The target was AA9 family lytic polysaccharide monooxygenase D.

Target sequence: MKAFFAVLAVVSAPFVLGHYTFPDFIEPSGTVTGDWVYVRETQNHYSNGPVTDVTSPEFRCYELDLQNTAGQTQTATVSAGDTVGFKANSAIYHPGYLDVMMSPASPAANSPEAGTGQTWFKIYEEKPQFENGQLVFDTTQQEVTFTIPKSLPSGQYLLRIEQIALHVASSYGGAQFYIGCAQLNVENGGNGTPGPLVSIPGVYTGYEPGILINIYNLPKNFTGYPAPGPAVWQG

Starting minibinder sequence: SIEEKIELVQELIDFLEENEEMSDELKERVAEVVDEGLLTPKERMYYLSNFNGEVREEMIERLKEVKKELEEMQ

In silico complex, binder last:
Amino acid sequence: MKAFFAVLAVVSAPFVLGHYTFPDFIEPSGTVTGDWVYVRETQNHYSNGPVTDVTSPEFRCYELDLQNTAGQTQTATVSAGDTVGFKANSAIYHPGYLDVMMSPASPAANSPEAGTGQTWFKIYEEKPQFENGQLVFDTTQQEVTFTIPKSLPSGQYLLRIEQIALHVASSYGGAQFYIGCAQLNVENGGNGTPGPLVSIPGVYTGYEPGILINIYNLPKNFTGYPAPGPAVWQG
Amino acid sequence: SIEEKIELVQELIDFLEENEEMSDELKERVAEVVDEGLLTPKERMYYLSNFNGEVREEMIERLKEVKKELEEMQ
Repeated sequence: MKAFFAVLAVVSAPFVLGHYTFPDFIEPSGTVTGDWVYVRETQNHYSNGPVTDVTSPEFRCYELDLQNTAGQTQTATVSAGDTVGFKANSAIYHPGYLDVMMSPASPAANSPEAGTGQTWFKIYEEKPQFENGQLVFDTTQQEVTFTIPKSLPSGQYLLRIEQIALHVASSYGGAQFYIGCAQLNVENGGNGTPGPLVSIPGVYTGYEPGILINIYNLPKNFTGYPAPGPAVWQG
Repeated sequence: SIEEKIELVQELIDFLEENEEMSDELKERVAEVVDEGLLTPKERMYYLSNFNGEVREEMIERLKEVKKELEEMQ
């Protein structure tokens, strides 16, 4: 029987590999910025705990203080077509689905009310692969980079990263959501019409087959990970 | 602490010895052990996706090895 990678585990003491946050924006230059400079500080910065209630107002950006965190967070200027990203404070080690959405921000990216309404569209996703009857997950990624669509109209936006961790998602409310919102001023945009548009909260019920799922025992007719939420806008 | 990690590993061993069936509690206990770096995400996926009596015994053996390594670090 040679089914195991025989890693003789050297158990190193230290580090809490617990939950994770996305405190760092990655600028078009490739520079990883300081914690919470351009990303709204989240409630889990001390606890590392996920969001599990997809219907609550905190599901949008999970910020530390719904009234004040936006105004205390800087807005990064980027161009449409730039490659930008987020860096997590640890490896994104729970198996899951990852997506990035944007919303026009009114009146500004640093406004607490930014992102209310049916204004969110998806620009990027990372789906687990389906191989030999099982889902295959990358559990080593720490930096997530993607391109802001070139045709995105200029203006201020929220940029939302979401990782839906599925390691305990076989019962309703078991999926764990790790969320961060960066504040952007996008220049040099185009005339695109982003969509499909959704509300956050509002996009999920929690019963989606990609959210309520037993990743350890997939149904026999399973053909691939059924990504929740809207299709990626191709820009 | 190392002592807390030893206790966590022993609790999972005891749970596996007392319970032969896959369950949500098993998934949660394994998640805690992975959170502490005591099993890898790949080991979690293998053990839980293939869980049966033989894999259960493999898990127990592996966890006893992890516990022994922790005890040697004291």

Every structure and outcome here was a computed prediction, with nothing measured in a lab.

## Variant 1

Put simply, K to F at position 42 with E to Y at position 69 was predicted to make the binder stick far less tightly. Neither original residue, in helices 3 and 4 respectively, touched the target consistently, yet the variant could not be placed with confidence. The contacts did not explain the loss.

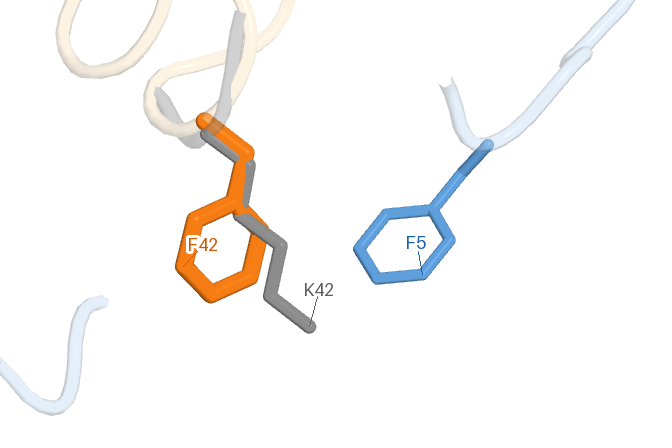
K to F at position 42 near target F5, overlaid on the earlier pose, with the old side chain gray, the new one orange and the target residue blue. Dashes in these pictures mark polar contacts in a single prediction; a bond that most other predictions lack is treated as absent in the text.

## Variant 2

D to E at position 35 was computed to be strongly unfavorable for binding. In helix 2, binder D35 had rested against target G18 and hydrogen-bonded to target Y93, whereas the variant had no reliable placement. Because the charge was preserved, the extra length was the likely problem.

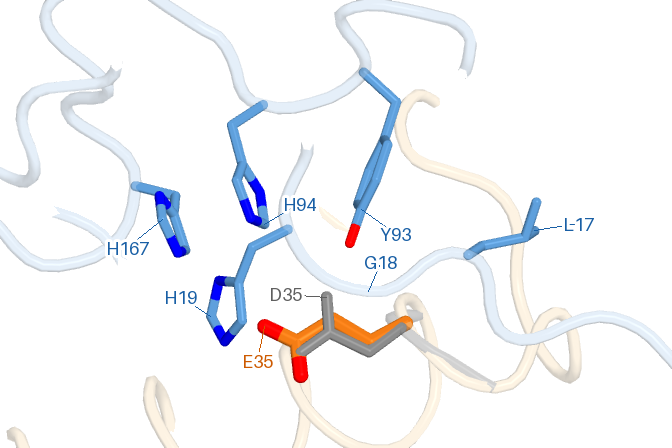
D to E at position 35, overlaid on the earlier pose near target G18, Y93 and H94.

## Variant 3

The variant with N to D at position 50 showed much poorer predicted binding. Binder N50, in helix 3, had no lasting contact, and the new complex was uncertain. The added negative charge may have mattered, but no lost contact accounted for the result.

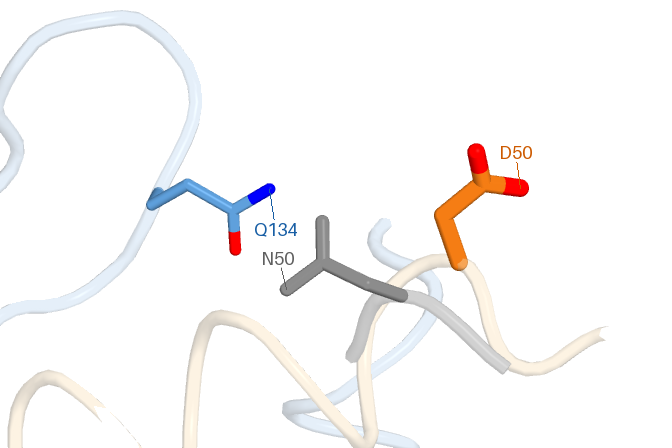
N to D at position 50, beside target Q134.

## Variant 4

Relative to the baseline, V to T at position 34 with L to Y at position 38 seemed to leave modelled complex formation unaffected. The more polar T34 in binder helix 2 lost valine's contact with target Y93, while loop position 38 stayed unengaged. The binder shifted, trading contacts with target S170, S171 and Y216 for others with F4, V7 and N217, which perhaps compensated. The starting design remained the baseline.

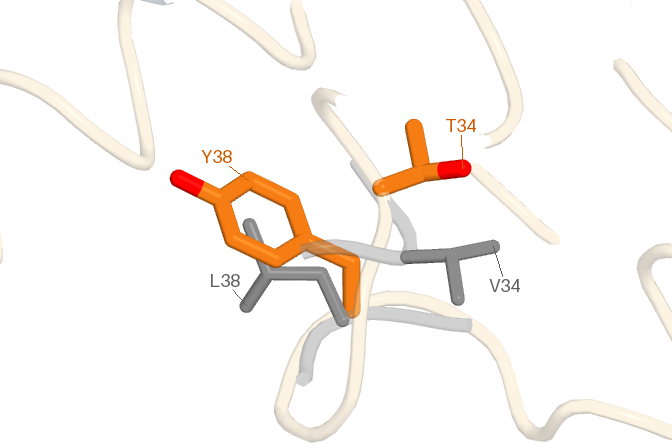
V to T at position 34 and L to Y at position 38, with the old binder overlaid on the new pose.

## Variant 5

K to I at position 27 was predicted to make the binder stick more tightly. In helix 2, the lysine had hydrogen-bonded to target S170 and leaned on Y216. Isoleucine lay against target V168 and Y216, suggesting that this patch suited a compact hydrophobic group.

As the pose adjusted, binder V34, D35 and R44 lost contacts with target Y93, while binder P41 gained one and R44 met target H167. This variant became the baseline.

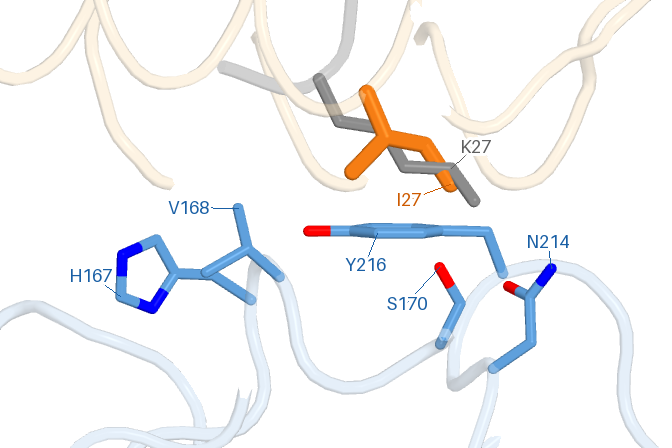
K to I at position 27, near target V168, S170 and Y216.

## Variant 6

D to E at position 24 with L to F at position 48 was unfavorable for predicted binding. In helix 2, binder D24 had hydrogen-bonded to target S170 and S171, but E24 reached only S171 in the shifted pose. In helix 3, phenylalanine met target Y216 as leucine had. Either the lost bond or the added bulk could have been responsible.

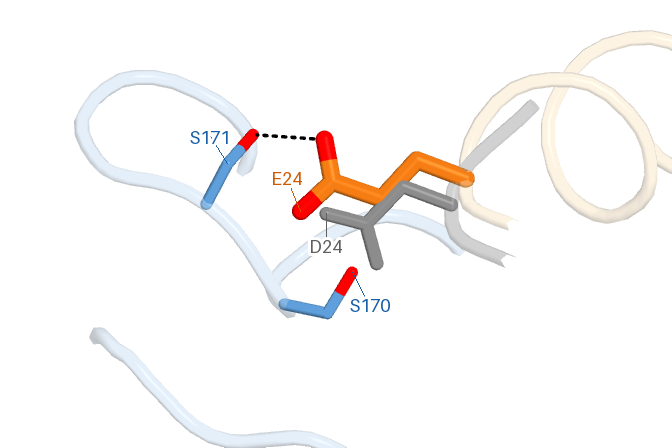
D to E at position 24, beside target S170 and S171.

## Variant 7

The variant with R to K at position 44 and E to Y at position 69 showed far poorer computed binding. Binder R44, in helix 3, had lain against target H167 and Y216, while binder E69 had no regular partner. No dependable pose emerged. Since Y69 also appeared in variant 1, lysine could not be singled out.

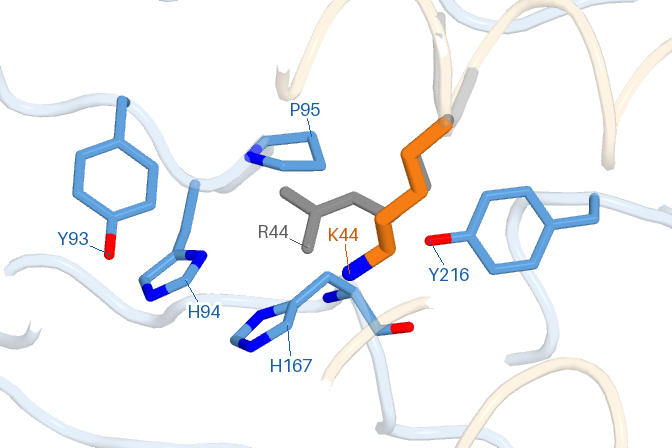
R to K at position 44, overlaid on the earlier pose near target Y93, H167 and Y216.

## Variant 8

Relative to the baseline, L to I at position 48 with E to D at position 69 seemed to strongly disfavor modelled complex formation. The pose moved, but binder position 48 still touched target Y216 and position 69 remained unengaged, so the contacts offered little explanation. Both new residues generally suit helices less well, which may have contributed.

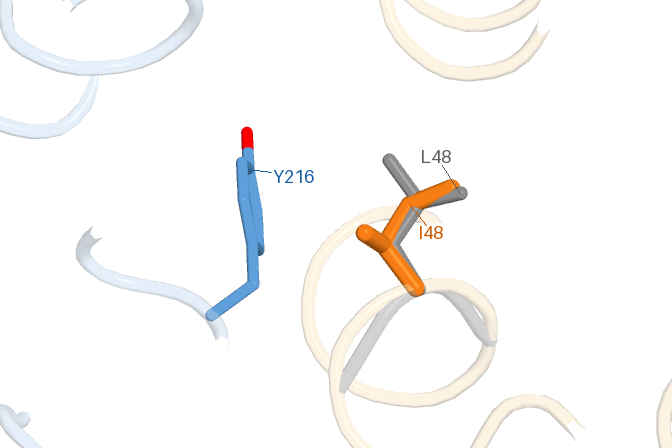
L to I at position 48 beside target Y216, with the old binder overlaid on the new pose.

## Variant 9

Put simply, R to Q at position 44 with M to F at position 73 was predicted to make the binder stick far more tightly. Arginine had rested on target H167 and Y216, whereas the shorter, neutral glutamine only grazed these and P95. In helix 4, methionine had brushed target V11, and phenylalanine found no lasting partner.

The gain plausibly came from a shift in pose, which brought binder M45 against target P95 and let binder D35 and N50 hydrogen-bond to target Y93 and Q134, respectively. Both substitutions joined I27 in the baseline.

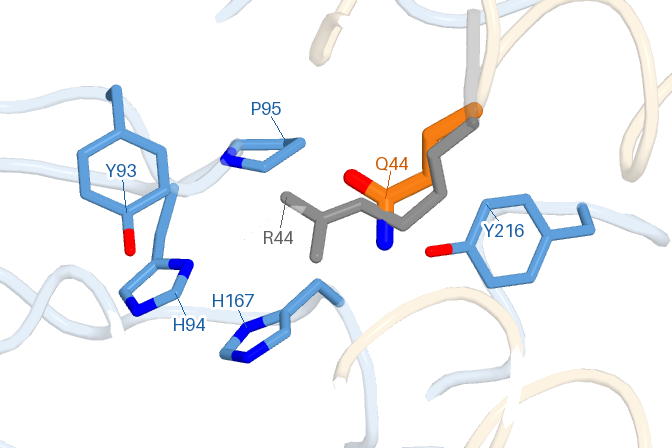
R to Q at position 44, near target P95, H167 and Y216.

## Variant 10

R to A at position 29 was essentially neutral for predicted binding. Although the pose moved, neither side chain at this helix 2 site engaged the target, consistent with the arginine being dispensable. The baseline was retained.

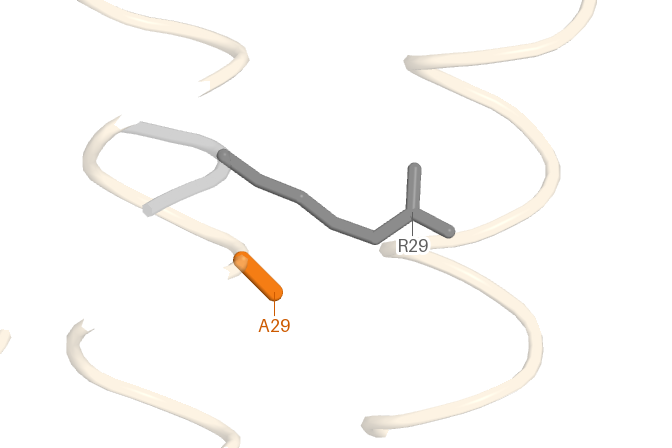
R to A at position 29, with no target residue close enough to show.

## Variant 11

The variant with V to A at position 34 showed much poorer predicted binding. In the current baseline, binder V34 again sat against target Y93, but alanine merely skimmed target G18, Y93 and H94. The repositioned binder gained contacts with target V168, H19 and H94, while its M22 left target Y216, and its D24 and D35 lost hydrogen bonds to target S171 and Y93.

Valine-sized threonine had been tolerated in variant 4, albeit in another context, so size may have mattered here more than hydrophobicity.

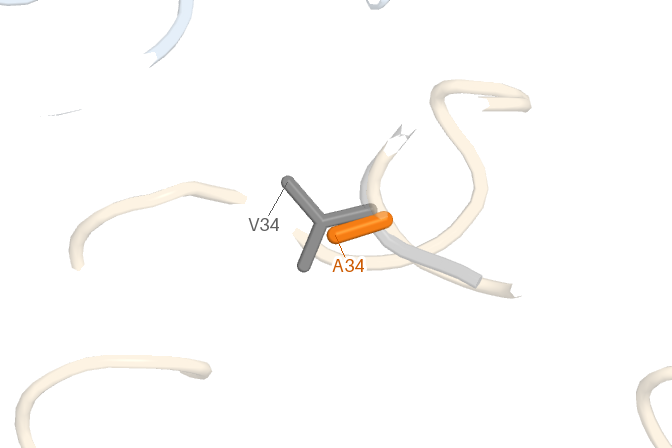
V to A at position 34, with the old binder overlaid on the new pose.

## Variant 12

Relative to the baseline, M to F at position 22 with F to M at position 73 seemed to leave modelled complex formation unaffected. Despite a pose shift, binder loop position 22 still met target Y216, and position 73 stayed unengaged. Restoring M73 without evident cost hinted that Q44 drove the gain in variant 9, although F22 could have masked a loss. Neither substitution was kept.

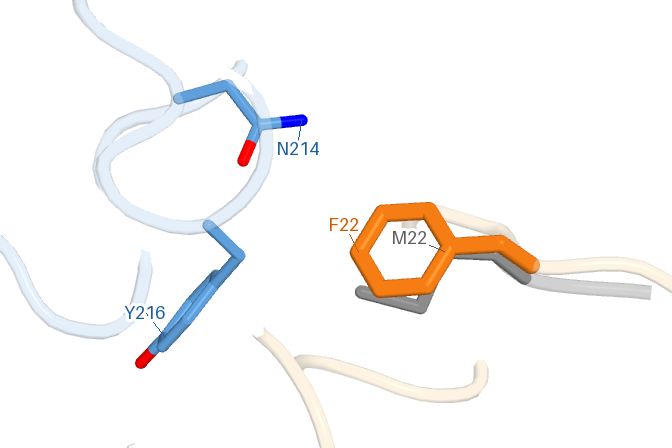
M to F at position 22, near target N214 and Y216.

## Variant 13

I to F at position 27 with S to Y at position 49 was predicted to make the binder stick far less tightly. Binder I27 had nestled against target V168 and Y216, while S49 in helix 3 lightly touched target Q134, I215 and Y216. The variant had no convincing placement, perhaps because one or both rings crowded the interface.

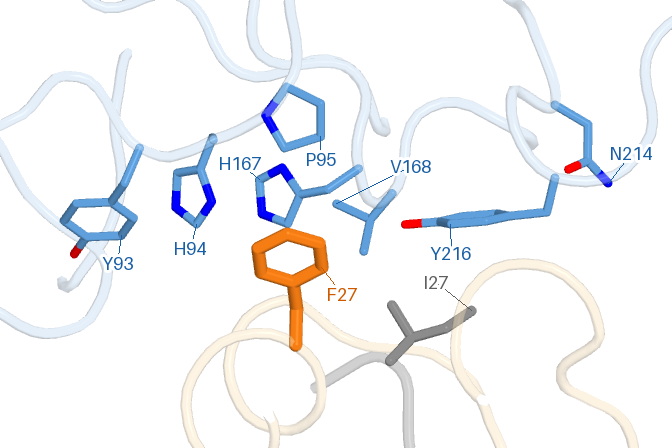
I to F at position 27, near target H167, V168 and Y216.

## Variant 14

D to F at position 35 with P to H at position 41 was strongly unfavorable for computed binding. Binder F35 spread over target G18, H19, Y93 and H94 but could not supply aspartate's hydrogen bond. In helix 3, position 41 kept target T139 and exchanged Y93 for P95 and F137. Binder M45 also lost target P95, and binder N50 its bond to target Q134. Broader packing apparently could not replace these interactions.

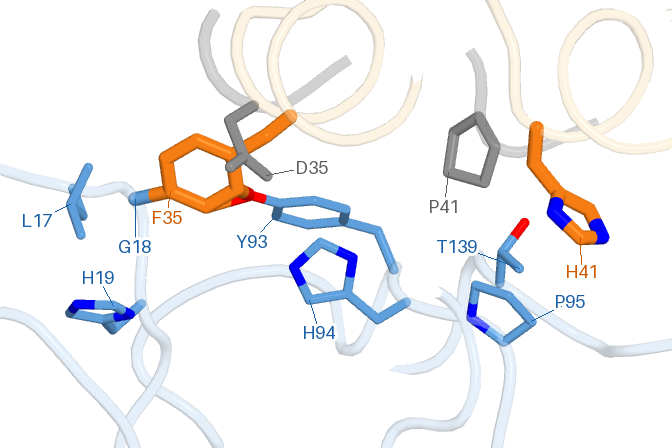
D to F at position 35 and P to H at position 41, near target G18, Y93, P95 and T139.

## Variant 15

The variant with M to L at position 59 showed roughly unchanged predicted binding. Neither residue at this helix 4 site made a lasting contact. Elsewhere, binder D35 switched its hydrogen bond from target Y93 to H94, and binder Q44 settled against target Y216. The baseline stood.

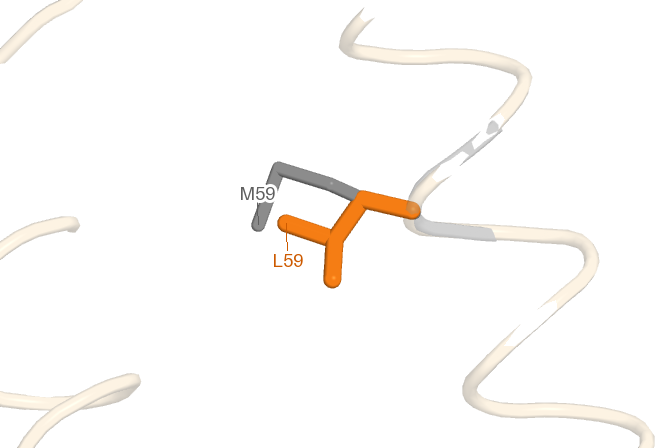
M to L at position 59, with the old binder overlaid on the new pose.

## What the predictions favored

The best design was variant 9, carrying I27, Q44 and F73. Its interface was confidently modelled, and its predicted binding was far better than that of the starting design.

Final sequence: SIEEKIELVQELIDFLEENEEMSDELIERVAEVVDEGLLTPKEQMYYLSNFNGEVREEMIERLKEVKKELEEFQ

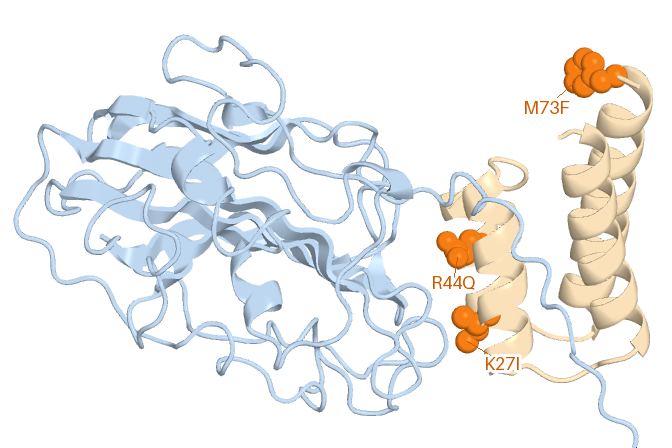
The final complex, with the target pale blue, the binder pale orange and the substituted side chains as orange spheres.

The predictions favored hydrophobic cover for target Y216, supplied by binder M22, I27, M45 and L48, with I27 also reaching target V168. Phenylalanine appeared acceptable at position 22. Around target Y93, they favored a valine-sized side chain at binder position 34 and aspartate at 35, alongside P41. Short polar side chains completed the interface, with binder D24 bonding to target S170 and S171, and binder N50 to target Q134. Neutral glutamine was probably preferable to arginine at position 44.

The clearest changes to avoid in the binder were shrinking V34, lengthening D35 and making N50 acidic. Pairs that placed aromatic rings at positions 27, 35, 48 or 49 were also disfavored, though their individual effects remained unresolved.